User: The target is molybdopterin-guanine dinucleotide biosynthesis protein MobA from Eubacteriales.

Target sequence: MEEQQQLYAILLMAGNSVRFGKNKLTHLVDNKRMYQYALELILNCSKLFSDIIVVTQYDEIEKSATENNVKVMRNFHSERGIASSIHLGIEAIPEKKDQAYLFLVGDQPWLTEATVRGLVDGWKWSGKGIGCVTFQGQLGNPVIFSWKYRKELMGLSGDRGGKKVLRSHKEDVYYYEVIQQKELEDIDYR

Starting binder sequence: QDDAFRRRIRRRIASAILRILQILIRRAKESGNDPLAERLKKLFDYYQQLLYMDDDDDDDKNVF

Predicted starting complex, target first:
Amino acid sequence: MEEQQQLYAILLMAGNSVRFGKNKLTHLVDNKRMYQYALELILNCSKLFSDIIVVTQYDEIEKSATENNVKVMRNFHSERGIASSIHLGIEAIPEKKDQAYLFLVGDQPWLTEATVRGLVDGWKWSGKGIGCVTFQGQLGNPVIFSWKYRKELMGLSGDRGGKKVLRSHKEDVYYYEVIQQKELEDIDYR
Amino acid sequence: QDDAFRRRIRRRIASAILRILQILIRRAKESGNDPLAERLKKLFDYYQQLLYMDDDDDDDKNVF
């Protein structure tokens, strides 16, 4: 019964970075597109997930995801804030009571497969409704939300993201401690 | 006094303990030793609460 919960990966790849102009996610990091780190990471962990959804506004990212048989939801209005991307990701999933969502961003190239697997395993065992990675008191992505938080996530608006839901339910969070801070860091090139 | 310094030290110590407990819990589960895994989980929950008991900081700024 408890092992029947369906976990879905939602990759949020629709935003822009002011520092990189339109789309930092296509910028090269050690000769590989920044977004490809997250996409390949989740594909290597694909057995953890019932499905993988990419939310993006960019043709390149959509093409890459489609070539790997990953479902794509196009967000042409990323200026509306991150809530619109969260909604599109969740809407791509048939509504069922026993589902959960792992959210990941495209700008954490140093996140590891071991961390994703450790978070998922520990979260399932904990019985908590939320799972989050942490380093020495800092919280970061990925974040897992169980079905009980679906309505709250769909009720978000504007630039209000998953942290708003997490802050309201800290008693129901499983925290997975990582070894290195760099796993949680987004990357900014100069 | 340096409250920020003491907080950093507490966080580093708790982080190291949590990482060790994560390994020990995983090994207890893999060996089928559920009583040990449950005792280790209680220790994990204790140190996790120490780390996040004071949450006035904006320590979730990296969360989406």

Expert: All structures and binding effects here are computed, not measured.

User: What does D60E do? The binder's D60, in its tail loop, touches the target's L139 and forms a salt bridge with R167.

Expert: Predicted binding is unchanged, so the starting sequence remains the working design. E60 gives up those contacts and pairs with the target's K170, perhaps trading one salt bridge for an equivalent one.

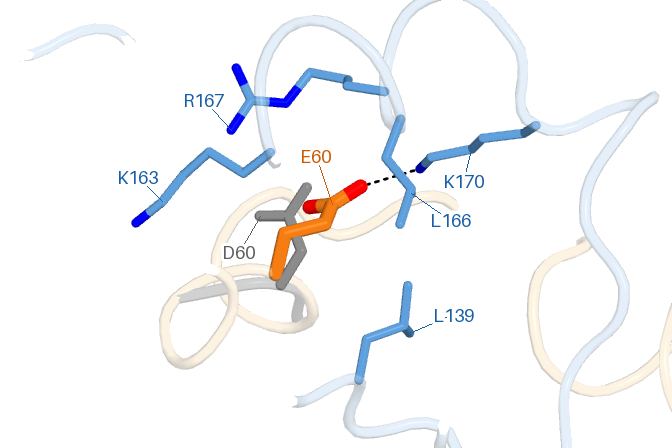
D60E near the target's L139, R167 and K170, with the old side chain gray, the new one orange and target residues blue. Dashes in these pictures mark polar contacts in a single prediction; only those that persist from model to model count as bonds in the text.

User: What about R12E with V63D? R12 in binder helix 1 grazes the target's Q136. V63 in the tail lies against the target's L139, G140 and K163, making a backbone hydrogen bond to K163.

Expert: The candidate ranks level and is not kept. E12 settles against Q136, while D63 only brushes the target's N141 and several tail backbone hydrogen bonds disappear. The contacts don't explain why this costs so little.

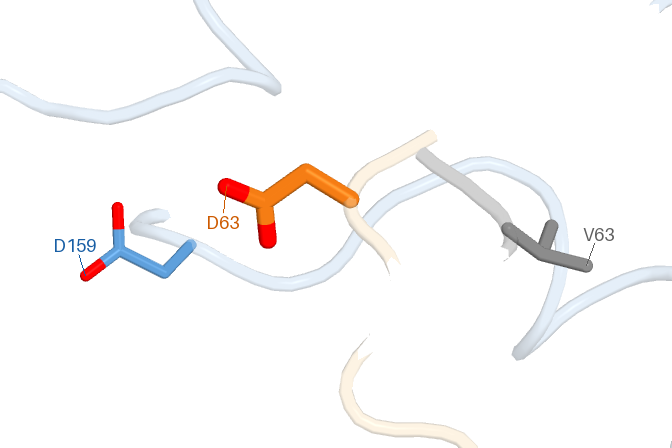
V63D near the target's D159, with the old binder overlaid on the new pose.

User: And R19K with V63I, at that same tail position? R19 in helix 1 rests against the target's E177 and I179.

Expert: Neither gain nor loss is predicted, and the working design stands. K19 adds a hydrogen bond to the I179 backbone, and I63 additionally reaches the target's V143. Both preserve the side chain's character, which may be why little changes.

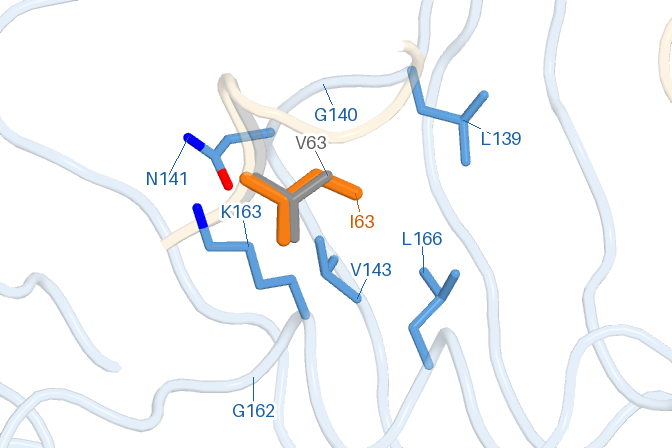
V63I among the target's L139, G140, V143 and K163.

User: How does Q22K fare? Q22 in helix 1 contacts the target's Y176 and E177 and hydrogen-bonds to the E177 backbone.

Expert: It underperforms in silico by a wide margin and is dropped. K22 only skims Y176, and the binder's R11 and S15 lose contact with the target's Q136, with S15 also losing its hydrogen bond to E177. A long, positive side chain here probably unsettles the placement of helix 1.

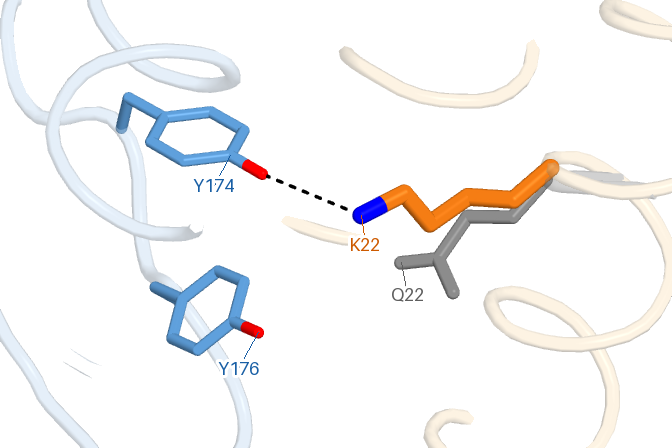
Q22K beside the target's Y174 and Y176, with the old binder overlaid on the new pose.

User: What happens with D57P? D57, in the tail, has no lasting contact with the target.

Expert: It is predicted to improve binding and joins the working design. P57 makes only glancing contact with the target's R167, which hardly explains the gain. Proline restricts the backbone, so it may steady the tail in a useful shape.

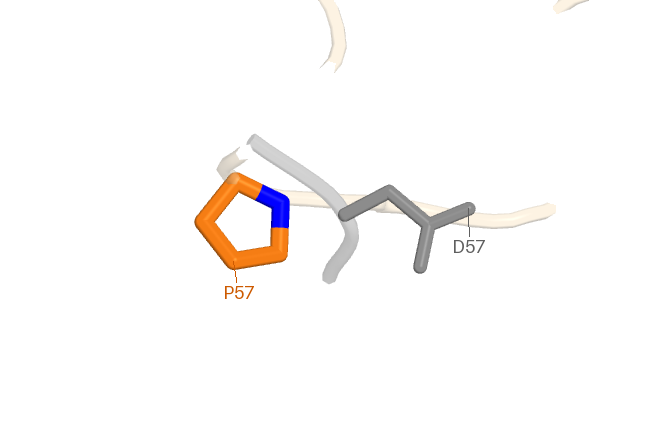
D57P, with no target residue close enough to be drawn.

User: Suppose R19I comes with A37F. R19 lies against the target's E177 and I179, and A37 in helix 2 makes no steady contact.

Expert: This is expected to be a stronger binder, and both substitutions are carried forward. I19 touches the target's E177, V178 and I179, while F37 meets its W125. Added hydrophobic contact plausibly helps, though neither substitution can be credited separately.

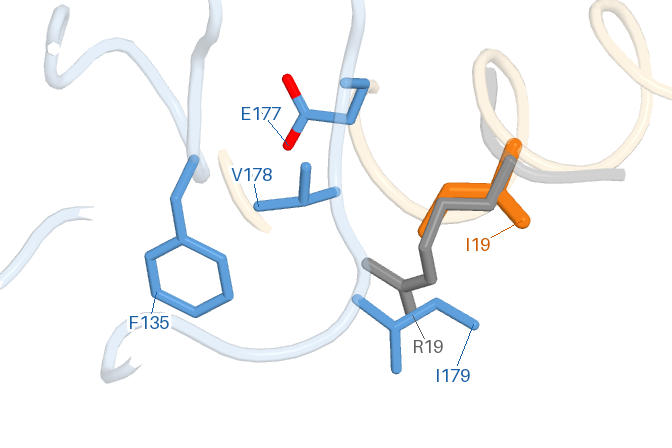
R19I beside the target's F135, E177, V178 and I179.

User: Does D58S matter? D58 is a tail residue with no stable target contact.

Expert: Predicted binding stays the same, as does the working design. S58 also stays clear of the target, suggesting that the charge here matters little.

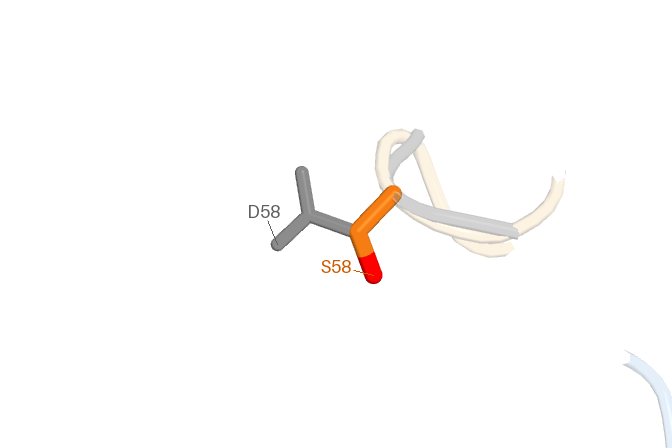
D58S, with no target residue within drawing range.

User: How about S15T with V63Q? S15 in helix 1 touches the target's Q136 and hydrogen-bonds to E177, and V63 sits against its L139, G140 and K163.

Expert: The pair is predicted to impair binding and is set aside. T15 keeps the contacts but loses the hydrogen bond. Q63 leaves valine's site and just brushes the target's I82 and G161. Either could be responsible, but since the candidate carrying D63 holds level, polarity at 63 is not a sufficient explanation.

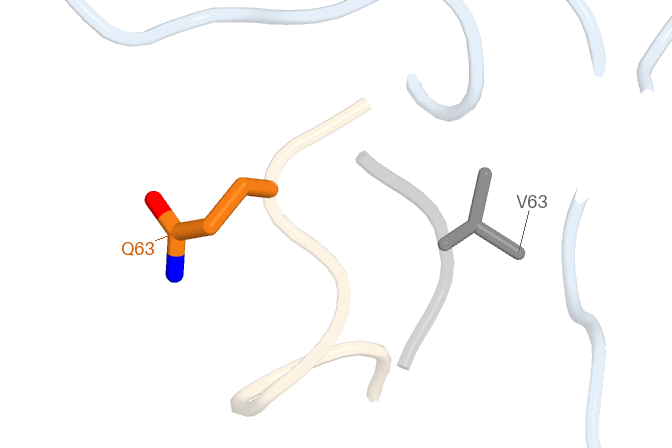
V63Q, with the old binder overlaid on the new pose and no target residue near enough to draw.

User: What of R26K? R26 in helix 1 has no regular partner on the target.

Expert: It ranks no higher or lower and is not adopted. K26 keeps the positive charge and likewise finds no partner, so the swap probably alters little.

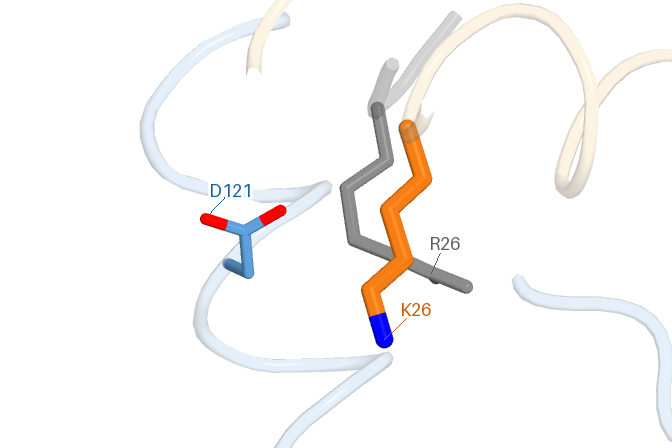
R26K near the target's D121.

User: And L51K with Y52S, both in helix 2? L51 touches the target's Q136 and G137, and Y52 lies against G137, L139 and Y175.

Expert: Predicted binding is unaffected, so the working design stays. K51 only grazes the target's T134, G137, Y175 and E177, and S52 has no steady contact. The original side chains may contribute less than their contacts suggest.

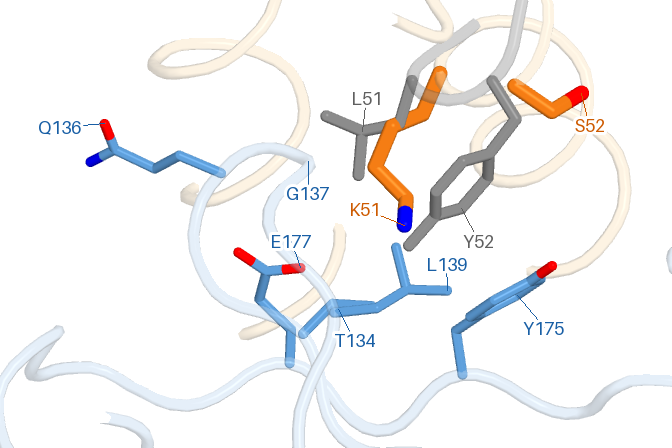
L51K and Y52S near the target's T134, G137, L139 and Y175.

User: What do D60L and K61E do together? In the tail, D60 touches the target's L139 and pairs with R167, while K61 hydrogen-bonds through its backbone to the target's K163.

Expert: The candidate performs comparably in silico and is not retained. L60 lies along K163 and R167 without a salt bridge. E61 keeps the backbone bond, which plausibly explains why reversing its charge is tolerated.

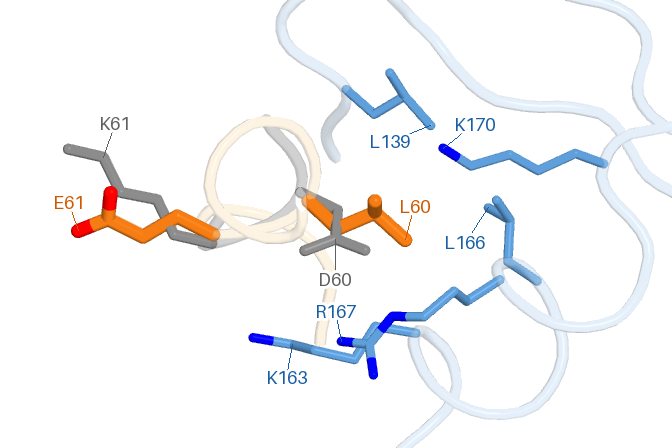
D60L and K61E near the target's K163, R167 and K170.

User: What about Q48M with F64D? Q48 in helix 2 touches the target's Y175 and hydrogen-bonds to its backbone. The terminal F64 sits among the target's L12, I82, I86, F103, V143 and F145, with backbone hydrogen bonds to N141, G162 and K163.

Expert: This is expected to be a weaker binder and is discarded. M48 still touches Y175 but loses the hydrogen bond. D64 has no steady contact, and the binder's D59 and D60 let go of the target's L139. A carboxylate suits a hydrophobic pocket poorly, making F64D the likelier cause, although Q48M may contribute.

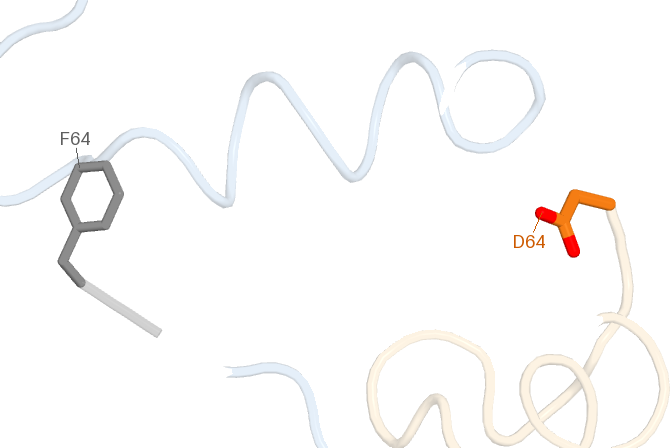
F64D, with the old binder overlaid on the new pose and no target residue close enough to show.

User: How do Y52R and D55M fare? Y52 contacts the target's G137, L139 and Y175, and D55, just past helix 2, forms a salt bridge with its K170.

Expert: Together they outperform the working design in silico and become part of it. R52 lies against K170 and Y175, while M55 takes over the G137, L139 and Y175 patch. The binder's R11 and K41 also gain hydrogen bonds to the backbones of the target's Q136 and W125, respectively. Flexible, nonpolar methionine may suit the patch, but the credit belongs to the pair.

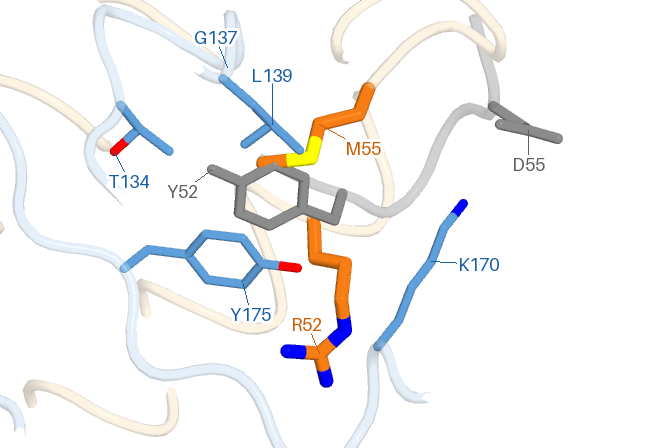
Y52R and D55M beside the target's G137, L139, K170 and Y175.

User: And D60S? D60 still touches the target's L139 and forms its salt bridge with R167.

Expert: Predicted binding is unchanged, and D60 stays. S60 keeps the L139 contact and hydrogen-bonds to R167. Given the glutamate and leucine candidates too, this salt bridge appears dispensable.

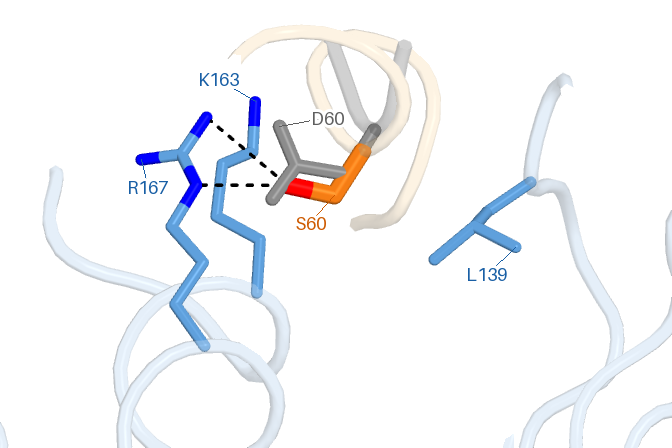
D60S near the target's L139, K163 and R167.

User: What about I19V with Q22D? I19 touches the target's E177 and I179, while Q22 contacts Y176 and hydrogen-bonds to the E177 backbone.

Expert: The candidate ranks about even, and neither substitution is kept. V19 touches only E177, and D22 hydrogen-bonds to the target's Y174 instead. The binder's R26 gains a salt bridge with the target's D121. These new bonds may offset the losses, so losing glutamine's hydrogen bond is probably not the whole reason Q22K underperforms.

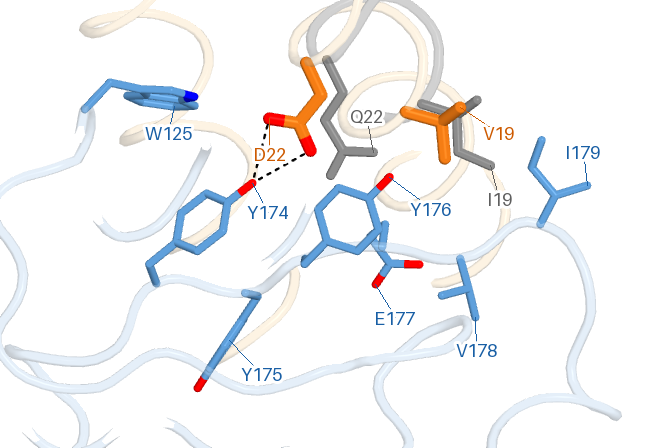
I19V and Q22D near the target's Y174, Y176, E177 and I179.

User: Which design ranks highest overall?

Expert: The one carrying R19I, A37F, Y52R, D55M and D57P, which is predicted to bind far better than the start, with a confidently modelled interface.

Final sequence: QDDAFRRRIRRRIASAILIILQILIRRAKESGNDPLFERLKKLFDYYQQLLRMDMDPDDDKNVF

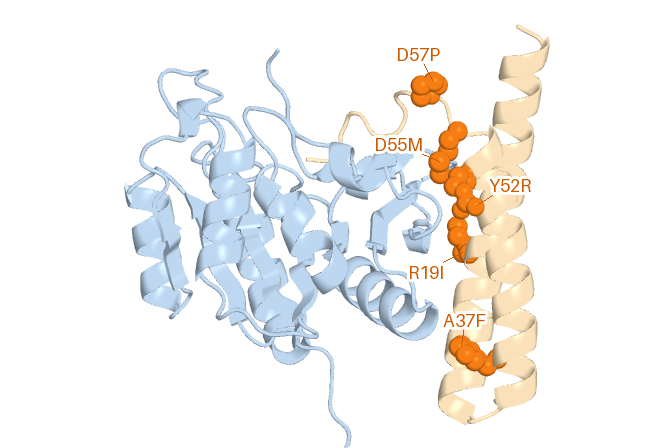
The final complex, with the target pale blue, the binder pale orange and the side chains that differ from the start as orange spheres.

User: What does this target want from a binder?

Expert: The predictions favor an aromatic residue like F64 in the target's hydrophobic pocket around I82, F103 and F145, reached by a tail that makes backbone hydrogen bonds to the target's L139, N141 and K163. Proline at binder position 57 is favored, whereas 58, 60 and 61 tolerate change.

Along the helices, the binder's polar S15, Q22 and Q48 hydrogen-bond to the target's strand at Y175 and E177. Hydrophobic I19 and F37 are favored together, against the target's I179 and W125. So are R52 and M55, with the methionine covering the target's L139 and Y175.

The clearest thing to avoid is lysine at 22. The predictions also disfavor D64 with M48 and T15 with Q63, though only as pairs.